# Designing a minibinder against a PTS transporter subunit

The target is subunit IIB of a PTS mannose/fructose/sorbose transporter from Erysipelotrichaceae.

Target sequence: MQKVLISEIHQNREEETRMIRLLRIDERLIHGQVATTWTRQLGVNAIVVANDEAADNELVTMTLRMAAPPGIRVAVKNLRGAVNLLNDKRIADMKILIVADKPKDALELVRQVPGIPSVNIGNFGRVGDRHQRRSLTENFSASEEELEQLREMAELVRCEVQVLPTLPKRDLKQFL

Starting binder: SLEKDFLGDKELTEEQVKEYIKALKERIKKLKKDYGDFDDEMAKSLNKNFRTNLKKNSKHYKDL

Every structure and every change in binding here comes from computation, not measurement.

## Round 1

Are the binder mutations Phe6→Glu and Asp37→Phe predicted to be deleterious to binding?

Result: Yes, severely, and no reliable complex emerges. In the parent sequence, Phe6 rests on a largely hydrophobic target patch including Val48, Val74, Ala75, Leu85 and Met94, while Asp37 forms a salt bridge with target Arg126. Putting charge on that patch and removing the bridge could each be costly.

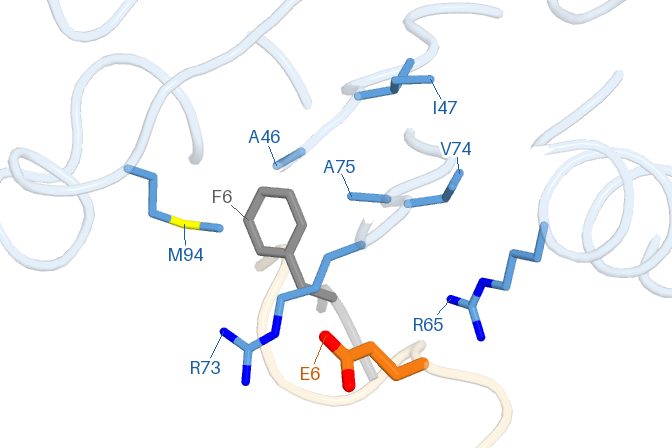
Phe6→Glu, overlaid on the parent pose near target Val74, Ala75 and Met94, with the old side chain gray, the new one orange and target residues blue. Throughout, dashed lines are the polar contacts of just the one model drawn; the discussion ignores those that don't recur across predictions.

## Round 2

Would Met42→Phe likely compromise the binder's hold on the target?

Result: Yes, the predicted hold weakens drastically, leaving no dependable pose. Met42, in the binder's third helix, only grazes target Gln33, so lost contacts explain little. Perhaps a rigid ring cannot fit where flexible methionine does.

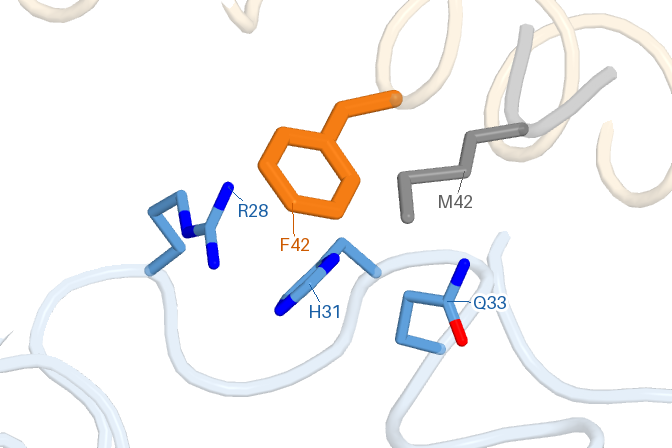
Met42→Phe beside target Arg28, His31 and Gln33.

## Round 3

Could you tell me whether Leu2→Tyr with Asn57→Lys is likely to hurt the interaction?

Result: No, the predicted interaction stays about the same. Tyr2, in the first helix, leans on target Arg90 as leucine does. Lys57 packs against target Met66, which asparagine only brushes, but this brings no net benefit and the parent sequence stays.

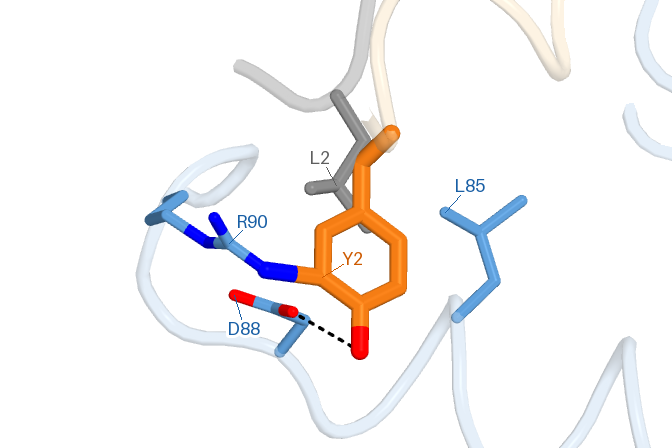
Leu2→Tyr near target Leu85, Asp88 and Arg90.

## Round 4

Do Arg27→His and Phe50→Ser leave the target bound more firmly than the parent sequence does?

Result: No, far less firmly by prediction, with no trustworthy pose. Arg27, in the second helix, hydrogen-bonds to the backbone of target Arg28 and Ile30. Phe50, in the third, covers target Thr63 and Met66. Serine offers little nonpolar surface to replace that ring, though either mutation could be responsible.

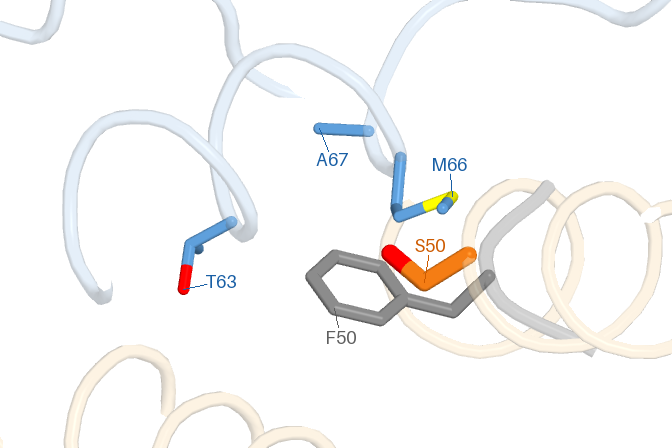
Phe50→Ser beside target Thr63, Met66 and Ala67.

## Round 5

Should the variant with Ser1→Asp and Asp5→Glu bind worse than the parent sequence?

Result: No, it is expected to bind about equally and is not kept. Asp1 gains a salt bridge with target Arg90, where serine has no stable partner. Glu5 preserves aspartate's bridge to target Lys77 and its contact with Leu85. An ion pair at a chain end may be worth little against competing water.

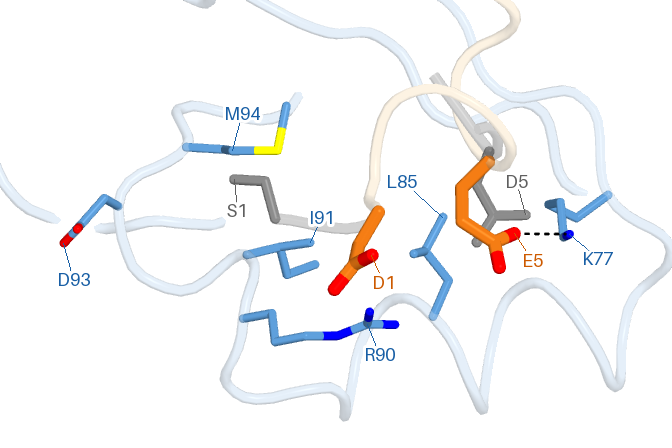
Ser1→Asp and Asp5→Glu near target Lys77, Leu85 and Arg90.

## Round 6

Is Arg27→Ala with Tyr35→Leu deleterious to binding?

Result: Yes, the predicted damage is large, and the complex cannot be placed with confidence. Tyr35, in a binder loop, hydrogen-bonds to target Glu27 and nestles against Arg28, Arg126 and Val127. Leucine lacks both its hydroxyl and its flat ring, while alanine removes most of Arg27's side chain. Their costs cannot be separated.

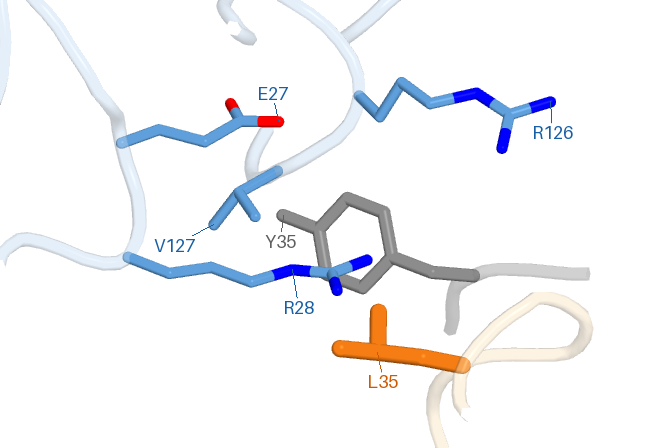
Tyr35→Leu among target Glu27, Arg28, Arg126 and Val127.

## Round 7

Would Leu12→Phe and Asn57→His likely compromise the hold?

Result: Unlikely; the modelled hold tightens, and this becomes the parent sequence. Leu12, in a loop, scarcely reaches target Met66, whereas Phe12 packs against both Met62 and Met66. His57 remains as peripheral as asparagine. Aromatic rings pair well with methionine, making Phe12 the plausible contributor, although it is not tested alone. Elsewhere, binder Asp37 gains a salt bridge to target Arg28, and binder Lys4 a backbone hydrogen bond to target Arg65.

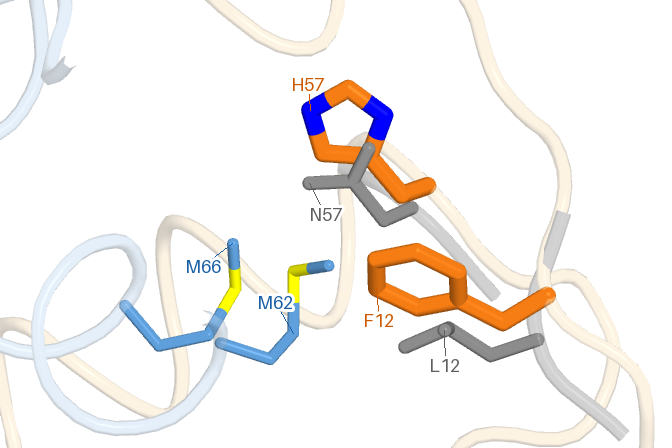
Leu12→Phe and Asn57→His beside target Met62 and Met66.

## Round 8

Is Leu2→Phe likely to hurt the interaction?

Result: Yes, it is predicted to hurt. Leu2 touches target Arg90 and Ile91; phenylalanine keeps both and adds Leu85 and Met94. The contacts do not explain the decline, especially as tyrosine is tolerated here in round 3's pair. Touching more of the target is no guarantee of improvement.

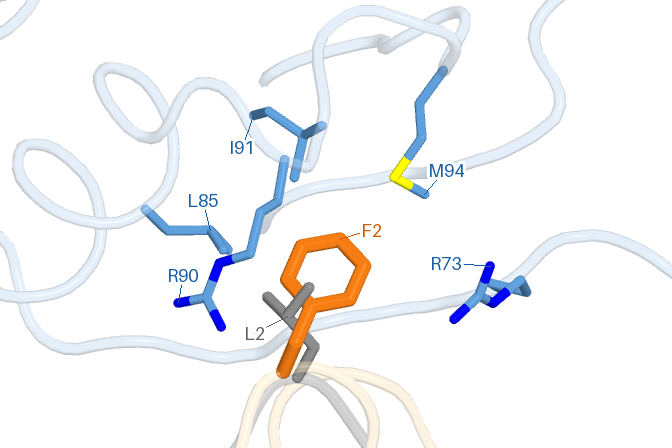
Leu2→Phe near target Leu85, Arg90, Ile91 and Met94.

## Round 9

Does Asn53→Ile leave the target bound more firmly?

Result: No, predicted binding falls sharply and no credible pose remains. From the third helix, Asn53 hydrogen-bonds to the backbone of target Met66 and Ala68. Isoleucine's side chain cannot do this, so it probably strands polar backbone groups against a greasy surface.

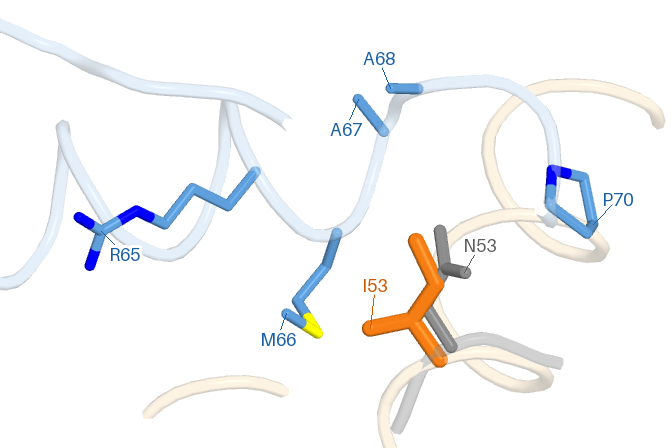
Asn53→Ile, overlaid on the parent pose beside target Met66, Ala67 and Ala68.

## Round 10

Should Phe6→Gly with Leu31→Trp bind worse than the parent sequence?

Result: Yes, far worse in the prediction. Gly6 makes a backbone hydrogen bond to target Arg65 but gives up the ring's packing on Arg73, Val74, Ala75, Leu85 and Met94. Trp31, in the second helix, keeps leucine's contact with target Arg28 and adds His31. As in round 1, losing Phe6 is a likely cause, though not an isolated one.

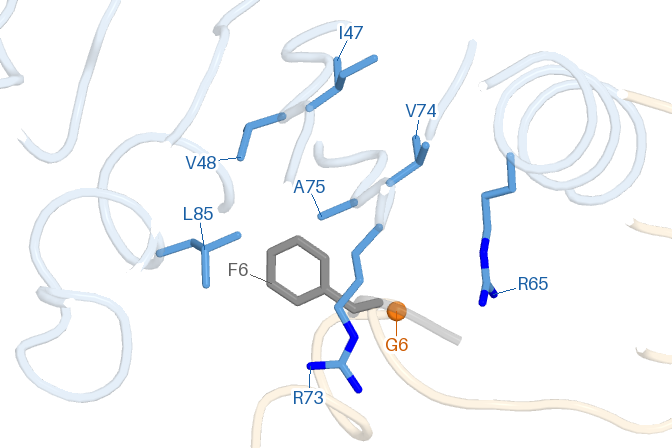
Phe6→Gly near target Arg65, Val74, Ala75 and Leu85.

## Round 11

Are Leu7→Phe and Arg27→Tyr deleterious to binding?

Result: Yes, strongly so by prediction. Leu7, in the loop after the first helix, lies against target Met62 and Arg65, while Phe7 only skims Arg65 and Val74. Tyr27 retains arginine's contact with target Thr63 and the hydrogen bond to Ile30, but loses the one to Arg28. Either bulky ring may fit poorly.

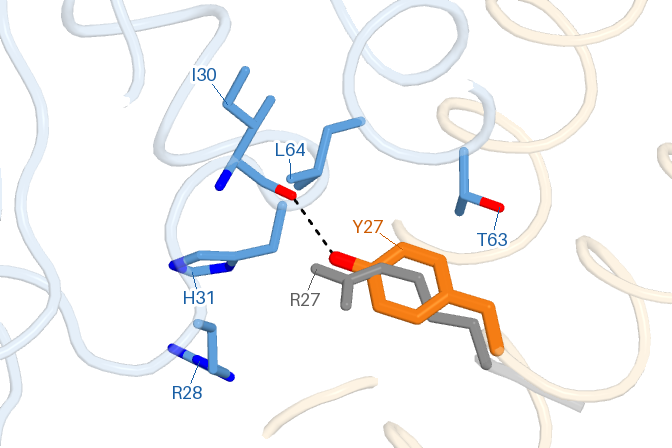
Arg27→Tyr near target Arg28, Ile30, His31 and Thr63.

## Round 12

Would Leu7→Pro with Leu46→Lys likely compromise the hold?

Result: Yes, the computed hold deteriorates greatly, and the pose becomes uncertain. Proline restricts the backbone and may distort the loop that meets target Met62 and Arg65. Lysine brings charge to the third helix where Leu46 rests on target Ala67. Either could account for the loss.

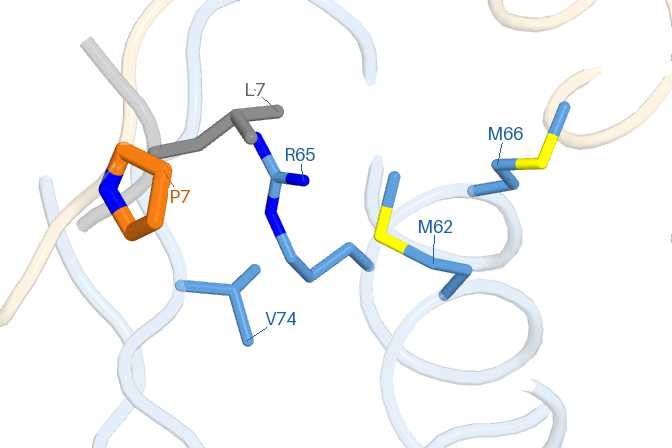
Leu7→Pro near target Met62, Arg65, Met66 and Val74.

## Round 13

Is Phe50→Leu likely to hurt the interaction?

Result: Yes, the prediction is for a weaker interaction. Leu50 still packs on target Met66 and keeps the backbone hydrogen bond to it, but no longer reaches Thr63. Being hydrophobic seems insufficient here; the broader aromatic ring probably fills the space better.

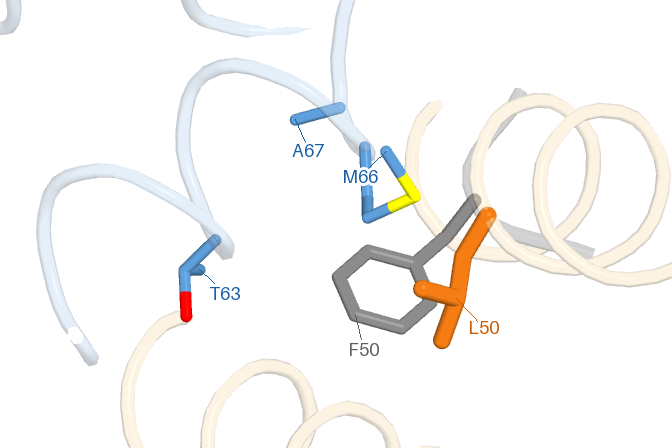
Phe50→Leu beside target Thr63, Met66 and Ala67.

## Round 14

Does Asn49→Ala leave the target bound more firmly?

Result: No, it is modelled as binding less firmly. Asn49, one helical turn from binder Asn53, hydrogen-bonds to the backbone of target Ala67 and packs against Ala67 and Ala68. Alanine makes only glancing contact, and binder Thr52 slips off target Pro70. This stretch of target backbone appears to want polar partners.

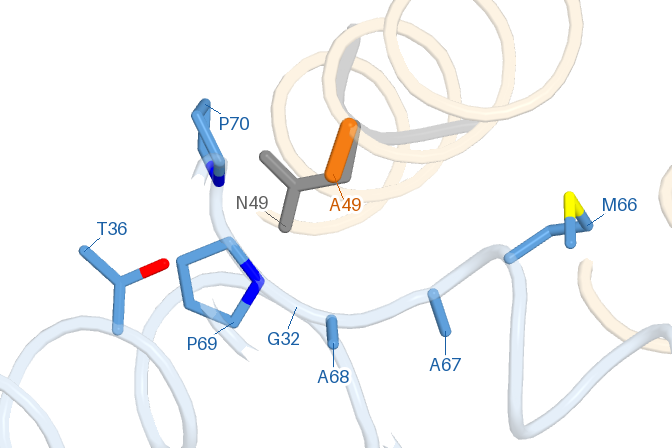
Asn49→Ala near target Ala67, Ala68 and Pro70.

## Round 15

Should the Leu7→Val variant bind worse than the parent sequence?

Result: Yes, it is expected to bind worse. Valine keeps leucine's contact with target Arg65 but loses Met62, and binder Lys4 loses its backbone hydrogen bond to target Arg65. Shorter reach may not be the cause: valine branches next to the backbone and could constrain the loop.

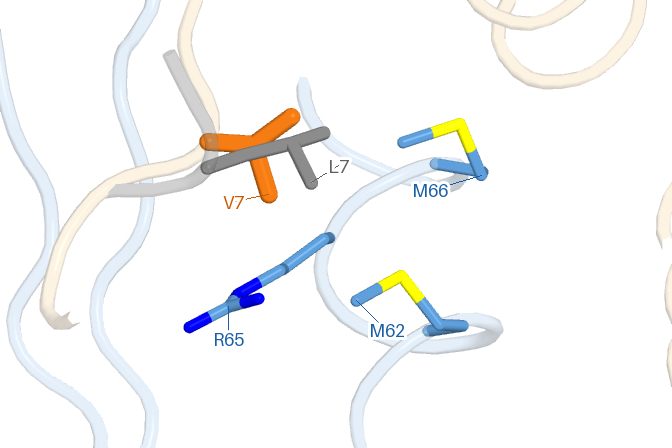
Leu7→Val beside target Met62, Arg65 and Met66.

## Round 16

Is Arg27→Met deleterious to binding?

Result: No, it is predicted to be advantageous and joins the parent sequence. Methionine gives up arginine's hydrogen bonds to the backbone of target Arg28 and Ile30, keeps Thr63 and adds packing on His31. Binder Leu54 also meets target Met66. Those hydrogen bonds are therefore dispensable. A long, flexible, neutral chain may suit this site better than histidine, alanine or tyrosine, though those appear only alongside other mutations.

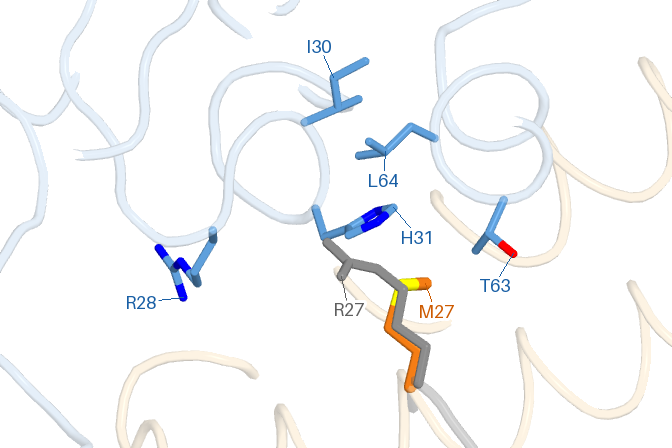
Arg27→Met near target Arg28, Ile30, His31 and Thr63.

## Round 17

Would Leu7→Gly and Leu24→His likely compromise the hold?

Result: Unlikely; the predicted hold strengthens, and both enter the parent sequence. Gly7 trades leucine's packing on target Met62 and Arg65 for faint contact with Arg65 and Val74. His24, in the second helix, just reaches target Thr63, where leucine has no lasting contact. Other contacts fade, including binder Phe50 with target Thr63, so packing does not explain the gain. Glycine might relax the loop, but neither mutation is tested alone.

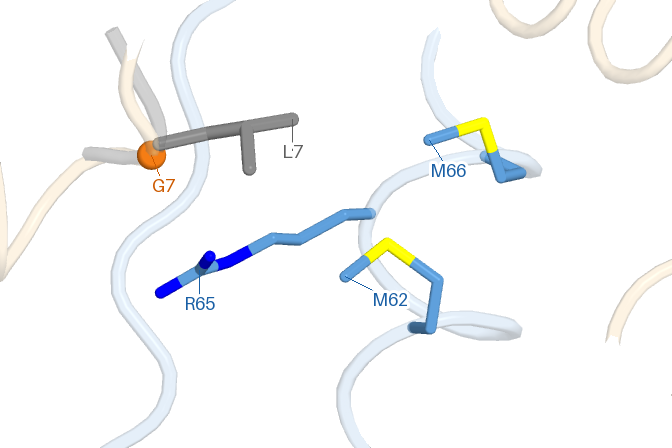
Leu7→Gly beside target Met62, Arg65 and Met66.

## Round 18

Is Asp5→Gln with Ala23→Asn likely to hurt the interaction?

Result: No, the predicted interaction is essentially unchanged, so the parent sequence stays. Gln5 replaces the salt bridge to target Lys77 with a hydrogen bond and loses Leu85. Asn23, in the second helix, packs on target Leu59 and hydrogen-bonds to Thr63, both of which alanine hardly touches. Gains and losses may cancel.

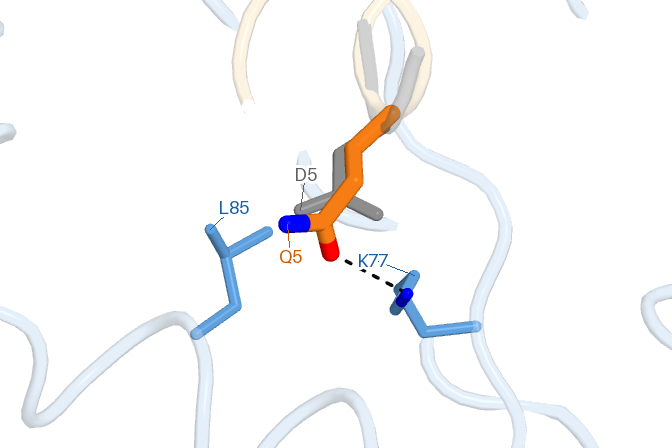
Asp5→Gln beside target Lys77 and Leu85.

## What the target wants

The best design, from round 17, carries Leu7→Gly, Leu12→Phe, Leu24→His, Arg27→Met and Asn57→His. It has a confidently modelled interface and is predicted to bind far better than the starting binder.

Final binder: SLEKDFGGDKEFTEEQVKEYIKAHKEMIKKLKKDYGDFDDEMAKSLNKNFRTNLKKHSKHYKDL

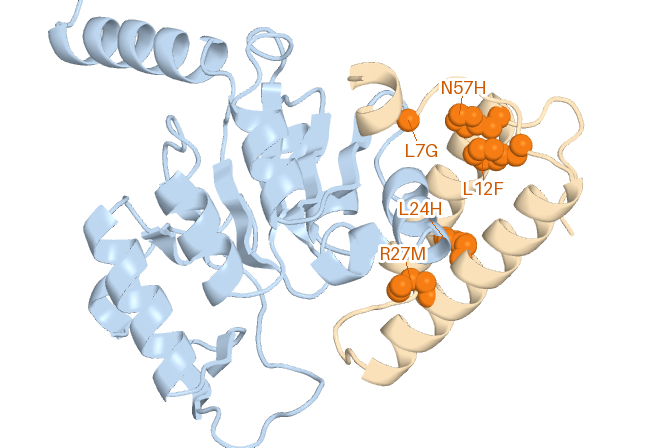
The final complex, with the target pale blue, the binder pale orange and side chains that differ from the start as orange spheres.

The predictions favor aromatic binder residues on the target's nonpolar patches: Phe6 against target Val74, Ala75, Leu85 and Met94, Phe12 against Met62 and Met66, and Phe50 against Met66. They also favor the binder's Asn49 and Asn53, whose amides meet the target backbone from Met66 to Ala68. At the target's Arg28 and Arg126, the best design retains binder Tyr35 and a negative charge at 37. Support for positions 6, 12, 35 and 37 comes from paired mutations and is less direct.

Flexible side chains are favored at several other binder positions: methionine at 27 and 42, and, more tentatively, glycine at 7. Position 5 tolerates several polar partners for target Lys77.

The predictions argue against phenylalanine at 2 or 42, valine at 7, leucine at 50, and nonpolar replacements for Asn49 or Asn53. Extra contacts alone are a poor guide; on this target, the shape and chemistry of each side chain appear to matter more.